Student: The target is carbon monoxide dehydrogenase subunit G from Gemmobacter, and the binder is a 68-residue minibinder.

Target sequence: MNEQTVFIAAAPDAVWSALHDPQVLKKAIPGCEEVSRKGPTLFQVKAAVEIAFFRRVVNGTLRLDDEVPGQKMRMEANLRERAKGLVNVTLLPENGGTRVRYTITADVRINIAGLGDFVINRAAQKLGGQFFETIGSEVTKVA

Starting design: MEEEEILLDVFMAFLAILKDDFTEKQLKHIKNYLEYLKLRIQGKDPGISREEFEKRYKELAKKLEEEQ

Predicted structure:
């Protein structure tokens, strides 16, 4: 269990609202070009990635499950129906802001020889860290 | 070094998800790019500057996109 934490200088309700805001999600998801709300806690996502100077579009979904409003949720990301990311998120009031505690588990259905769980999970940790860093920046913007 | 290894991990993860989006020629090009990245991570001299390699590989990728 690899729990990560980040402090965000904004109230838990503000962080919670940001996690449900398609415009914030668009900024927080690396390479994201579109986020479309398809339900109260379901989003379609389109992101562009570059591999050896080839640009490709990755389509996926983000579902927010097991919600206790303002306190915790489970985020499930699906990419091309080939990879799943599961993020357990807890929001804890701390010093007038929010201590975000999260864990990330990634599962890739096309596990190729030489591409083990270590590689997949390290990639997921990097992308997840960037996501929450951006959430924090967006909720603490003055304008 | 560690940051470059993590970026390679991200590259490999997305390649696994997207491999069917590429032709065999494009996959060969990607493999060559990976070998270049591995040399850089290992601290070995690939015999070409980063700027020159990336310029050449960008043009090659463009050509391989246009051949489809």
């Amino acid at each position: 269990m690899n729990e990560q934490t980040v402090f965000i200088a904004a109230a838990p309700d503000a962080v919670w609202s940001a996690l449900h805001d398609p415009q914030v999600l668009k900024k927080a998801i690396p390479g994201c070009e579109e986020v479309s709300r398809k339900g109260p806690t379901l989003f379609q996502v389109k992101a562009a990635v570059e591999i050896a100077f080839f640009r490709r579009v990755v389509n996926g979904t983000l579902r927010l499950d097991d919600e206790v409003p303002g306190q915790k949720m489970r985020m499930e990301a699906n990419l091309r129906e080939r990879a799943k990311g599961l993020v357990n998120v807890t929001l804890l009031p701390e010093n007038g802001g929010t201590r975000v505690r999260y864990t990330i588990t990634a599962d890739v259905r096309i596990n190729i020889a030489g591409l083990g769980d270590f590689v997949i999970n390290r990639a997921a940790q990097k992308l997840g860290g960037q996501f929450f860093e951006t959430i924090g920046s967006e909720v603490t913007k003055v304008a | 070094m560690e940051e470059e290894e993590i970026l390679l991990d991200v590259f490999m993860a997305f390649l696994a998800i997207l491999k069917d989006d590429f032709t065999e020629k494009q996959l060969k090009h990607i493999k060559n790019y990976l070998e270049y990245l591995k040399l850089r991570i290992q601290g070995k001299d690939p015999g070409i500057s980063r700027e020159e390699f990336e310029k050449r590989y960008k043009e090659l990728a463009k050509k391989l996109e246009e051949e489809q």

How does the binder sit?

Tutor: Its first helix lies between a target helix bearing V119, A123 and L127 and strands bearing V49, I51 and V58. Its second and third helices, with its loop residue F22, surround the target's turn at A52, F53 and F54. Acidic binder residues pair with target arginines around the rim. All structures and binding changes here are computed predictions, not observations. Each variant is built on the best design so far, the template, and compared with it.

Student: What does F11→Q do in the binder's first helix?

Tutor: It ranks better and becomes the template. Glutamine keeps phenylalanine's contact with target I51 and adds a hydrogen bond to the backbone of target A52. Satisfying that backbone group plausibly outweighs the contacts lost by binder V10 and D21.

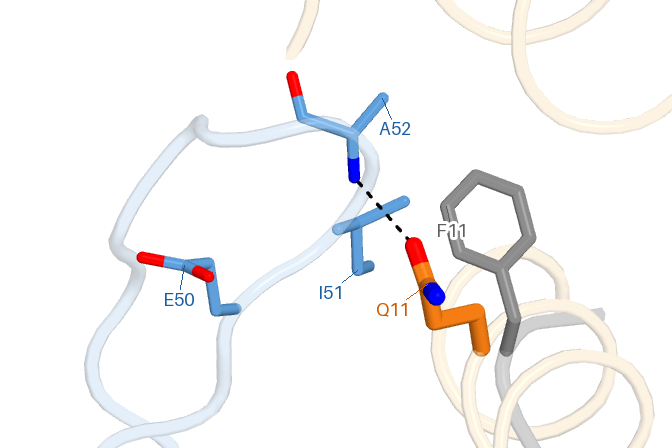
F11→Q beside target E50, I51 and A52, with the old side chain gray, the new one orange and target residues blue. The close-ups each come from a single predicted structure, whose polar contacts are dashed; only those that persist from model to model count as bonds in the text.

Student: How about E2→K in the first helix with F22→W in the loop?

Tutor: The pair is expected to reduce affinity. Reversing the charge removes a salt bridge to target K126, while tryptophan meets the same target residues as phenylalanine: I51, F54 and R56. Either the lost bridge or the larger ring could be responsible.

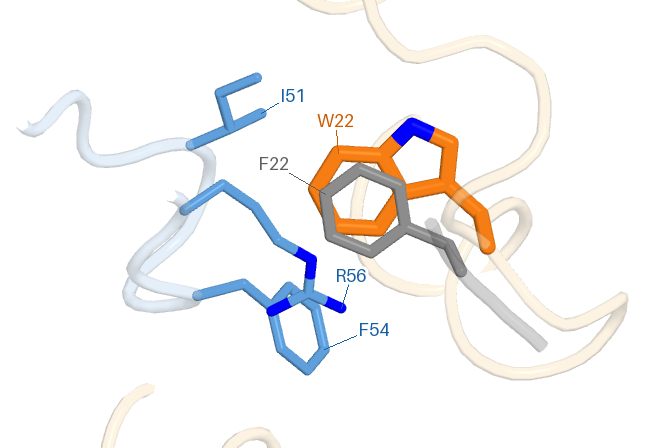
F22→W with target I51, F54 and R56.

Student: What about D9→A, F14→L, L15→Y and I17→A, all in the first helix?

Tutor: Together they are expected to enhance affinity, and all enter the template. A9 gives up a salt bridge to target R122 but lies against target V119 and I120. L14 keeps target V49 and I51 while losing V58 and L127. Y15 reaches target I110, and A17 trades target R80, R82 and A83 for L79. Smaller side chains may let the helix settle closer, as binder Q11 gains a bond to the target's E50 backbone, but no replacement can be credited alone.

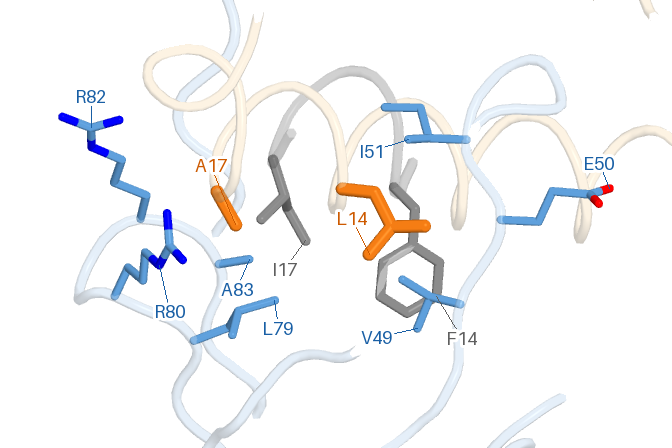
F14→L and I17→A among target V49, I51, L79, R80 and their neighbors.

Student: And Y15→V by itself?

Tutor: That ranks worse. Valine touches target I112 instead of I110, which suggests that tyrosine's long reach and broad ring suit this hydrophobic loop.

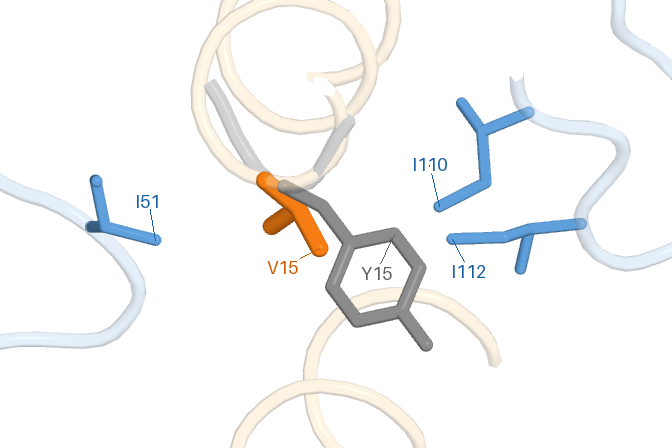
Y15→V near target I51, I110 and I112.

Student: What follows from I41→V in the second helix and Y57→M in the third?

Tutor: This variant ranks better and is the new template. Position 41 still only grazes target L115, and methionine rests against target F53 as tyrosine does. The contacts don't explain the gain.

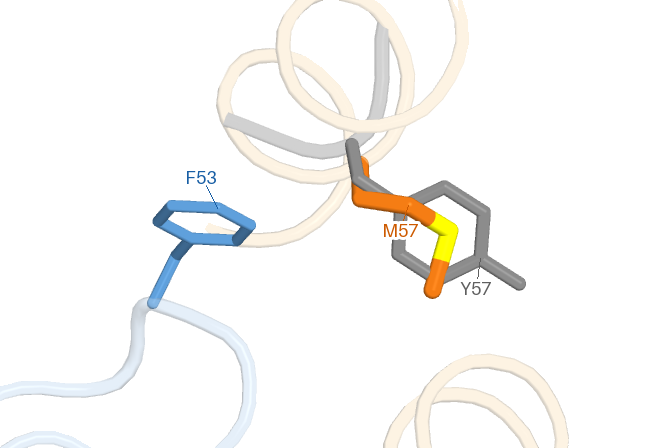
Y57→M beside target F53.

Student: Suppose Y15→K comes with I30→V in the second helix?

Tutor: Predicted affinity falls sharply. Lysine loses target I110, and binder I6 and L8 lose contacts with the target helix. Valine keeps isoleucine's partners, target I51, A52 and F54, with less bulk. Both replacements may thin the hydrophobic interface.

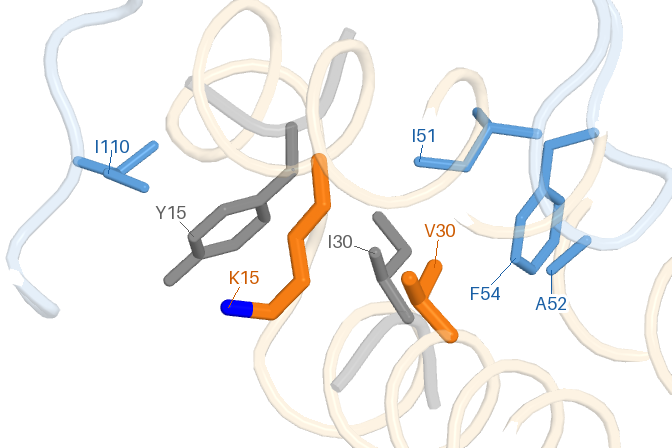
I30→V and Y15→K with target I51, A52, F54 and I110.

Student: How do I6→V, A13→Y, L18→Y and L64→N fare?

Tutor: They rank far worse. V6 and N64 keep their predecessors' partners. Y13 adds target A83, while Y18 reaches beyond target V58 to I51, L79, R80 and the N59 backbone. More contacts need not mean a better fit: the rings may crowd the first helix, or the smaller residues may cover too little.

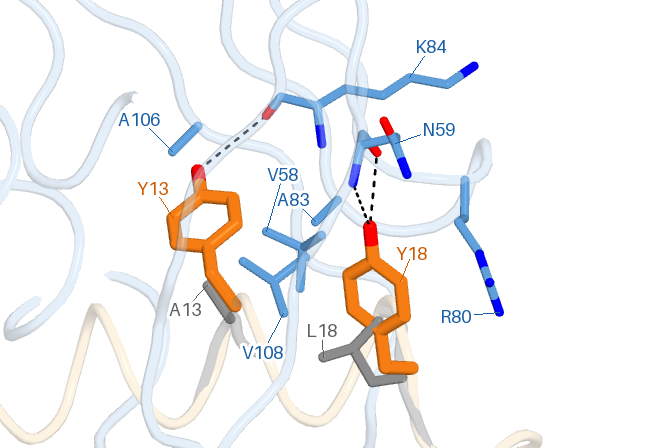
L18→Y and A13→Y near target V58, N59, R80, A83 and V108.

Student: What does F22→Y do alone?

Tutor: It is expected to reduce affinity. The ring stays against target I51 and F54 but loses R56. The added hydroxyl may be hard to accommodate there.

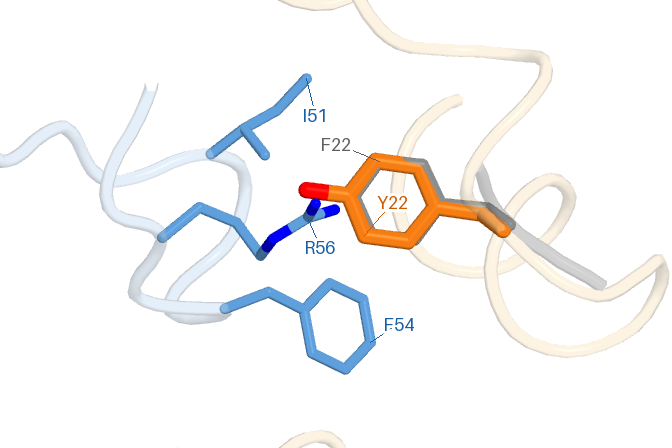
F22→Y with target I51, F54 and R56.

Student: And Y15→A with K19→Q?

Tutor: The combination ranks worse. Q19 makes fuller contact with target R82 than lysine does, but alanine only brushes target I51 and I110. That fits a need for tyrosine's reach, though the effects aren't separated.

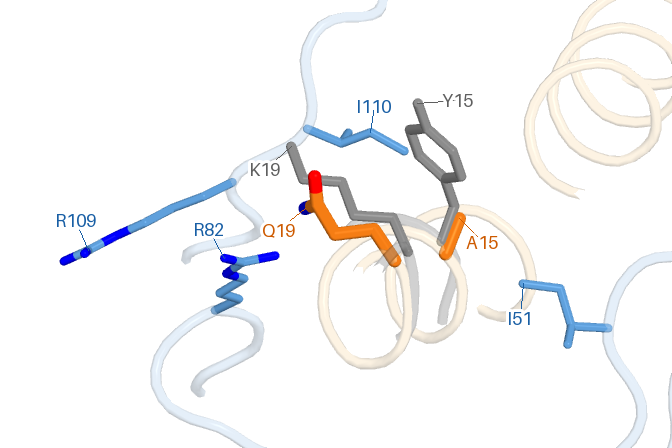
Y15→A and K19→Q near target I51, R82, R109 and I110.

Student: What happens with F22→E and, in the second helix, E35→R?

Tutor: The variant ranks far worse, and its placement on the target is too uncertain to read contacts from. In the template, E35 merely skims target I112, whereas F22 nestles against target I51, F54 and R56. Putting a charge in that largely hydrophobic spot is the likelier cause.

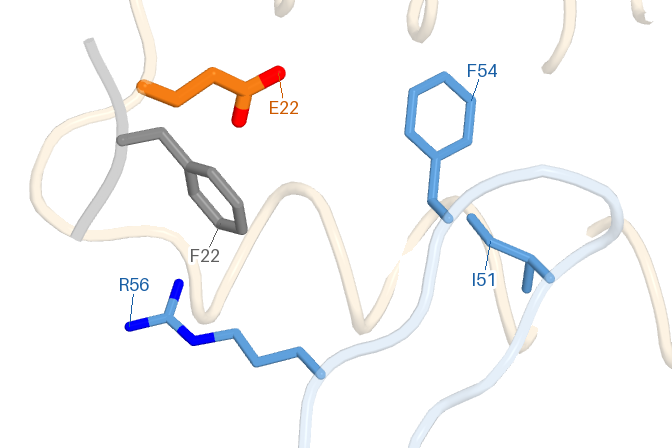
F22→E with target I51, F54 and R56.

Student: How about A61→L in the third helix?

Tutor: Affinity is expected to drop. Leucine still touches target F53 and F54, but binder L64 loses F54 and binder E65 loses its salt bridge to target R56. The extra bulk probably pushes the end of the helix away.

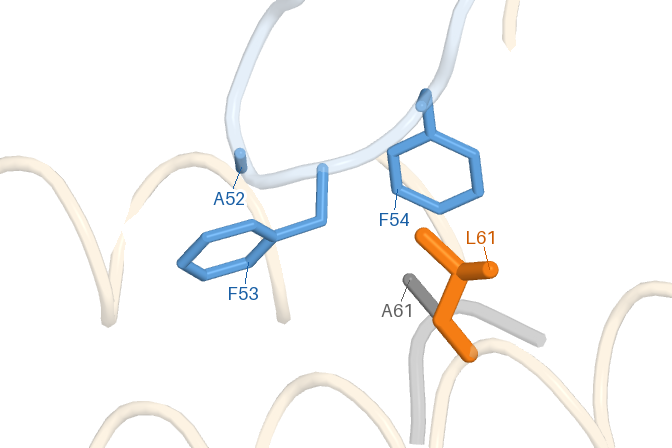
A61→L against target A52, F53 and F54.

Student: And L64→Y, further along?

Tutor: It ranks about the same, so the template keeps leucine. Either side chain lies against target F54, and the ring seems to add nothing.

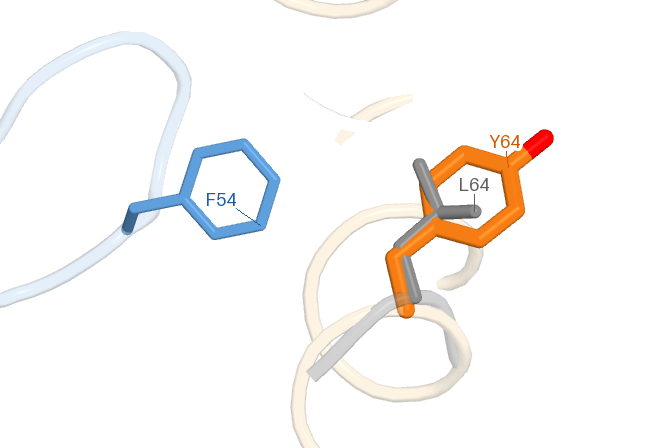
L64→Y beside target F54.

Student: What about Q11→I, L14→R, F22→L and E35→R together?

Tutor: They are expected to reduce affinity greatly. I11 touches target I51 but cannot make glutamine's bonds to the target's E50 and A52 backbone. R14 bonds to that E50 backbone, yet brings a charge against target V49 and I51. L22 loses target I51 and F54, and R35 has no stable partner. Several of these could contribute.

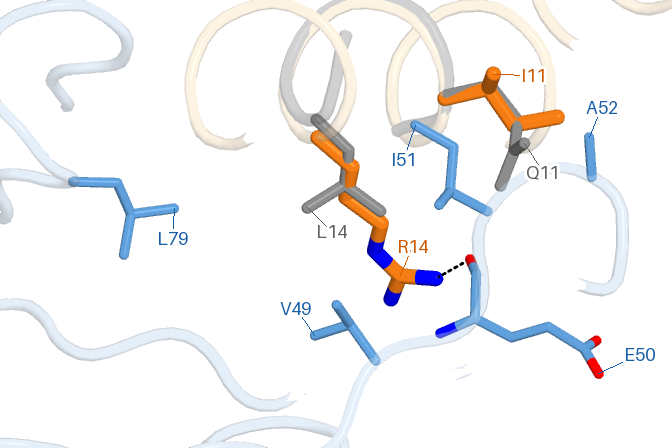
L14→R and Q11→I near target V49, E50, I51, A52 and L79.

Student: And L14→R with I6→W?

Tutor: That ranks far worse. Tryptophan keeps target A123, K126 and L127, but binder E2 loses its bridge to K126 and binder A13 loses target V108, hinting at a displaced helix. R14 again bonds to the target's E50 backbone, with its charge beside hydrophobic side chains. Bulk, charge or both may be at fault.

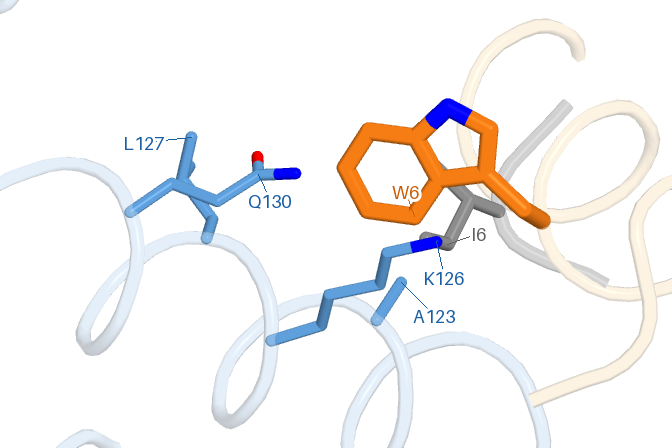
I6→W with target A123, K126, L127 and Q130.

Student: What does Q26→M do in the second helix?

Tutor: Predicted affinity is essentially unchanged, and glutamine stays. Both side chains touch target F54, so polarity seems to matter little here.

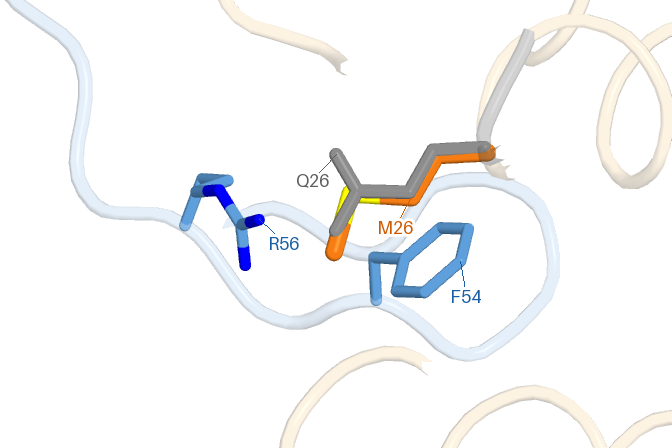
Q26→M near target F54 and R56.

Student: How do E2→D, A13→F, Q26→W and K58→W do?

Tutor: A large drop in affinity is expected. The shorter D2 loses target K126, and F13 adds target A83. W26 touches target F54, but binder H29 and I30 lose it, and W58 has less contact with target F53 than lysine does. The new rings may disrupt the fit, though none is isolated.

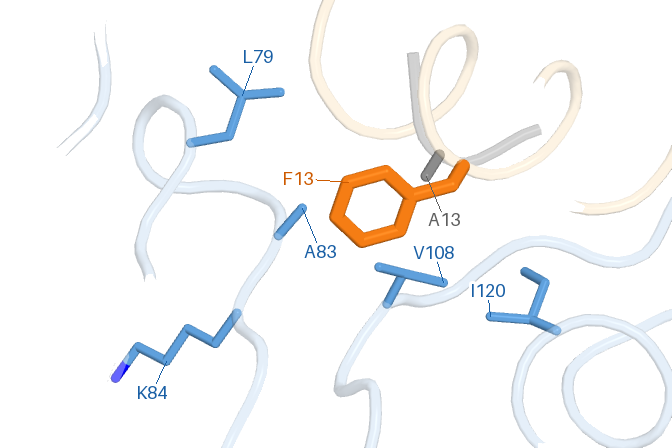
A13→F among target L79, A83, K84, V108 and I120.

Student: And F22→L with E65→L in the third helix?

Tutor: This ranks worse. L22 loses target I51 and F54 and only grazes R56. L65 keeps target F54 but forfeits the salt bridge to R56. Either loss could matter.

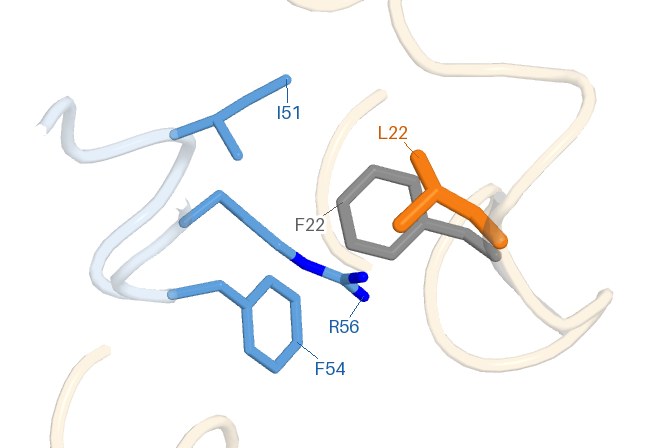
F22→L with target I51, F54 and R56.

Student: Which design is best overall?

Tutor: The template carrying D9→A, F11→Q, F14→L, L15→Y, I17→A, I41→V and Y57→M. It ranks far better than the start, and its interface is predicted with confidence.

Final design: MEEEEILLAVQMALYAALKDDFTEKQLKHIKNYLEYLKLRVQGKDPGISREEFEKRMKELAKKLEEEQ

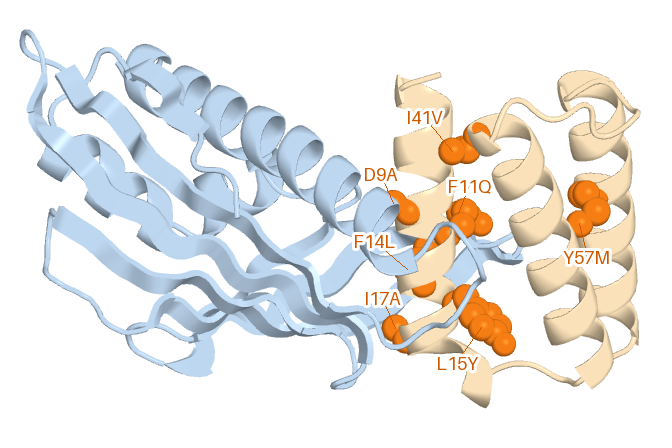
The final complex, with the target pale blue, the binder pale orange and side chains that differ from the start as orange spheres.

Student: So what does this target want from a binder?

Tutor: The predictions favor a close hydrophobic fit with well-placed polar bonds. Along the first helix, they favor glutamine at 11 for the target's E50 and A52 backbone, and tyrosine at 15 for target I110. Small residues at 9, 13 and 17 and aliphatic ones at 6, 14 and 18 also fare well, though that evidence comes from combined replacements.

Around target I51 to F54, they favor phenylalanine at 22 and a small alanine at 61, supported by binder I30, Y33 and M57. Positions 26 and 64 tolerate some variation. Binder E2 and E65, paired with target K126 and R56, look worth keeping.

Avoid extra bulk at 61, a hydroxyl on the ring at 22 and a short side chain at 15. Less certainly, the predictions also disfavor charges at 14, 15 or 22 and large rings at 6, 13 or 18, even when these add contacts.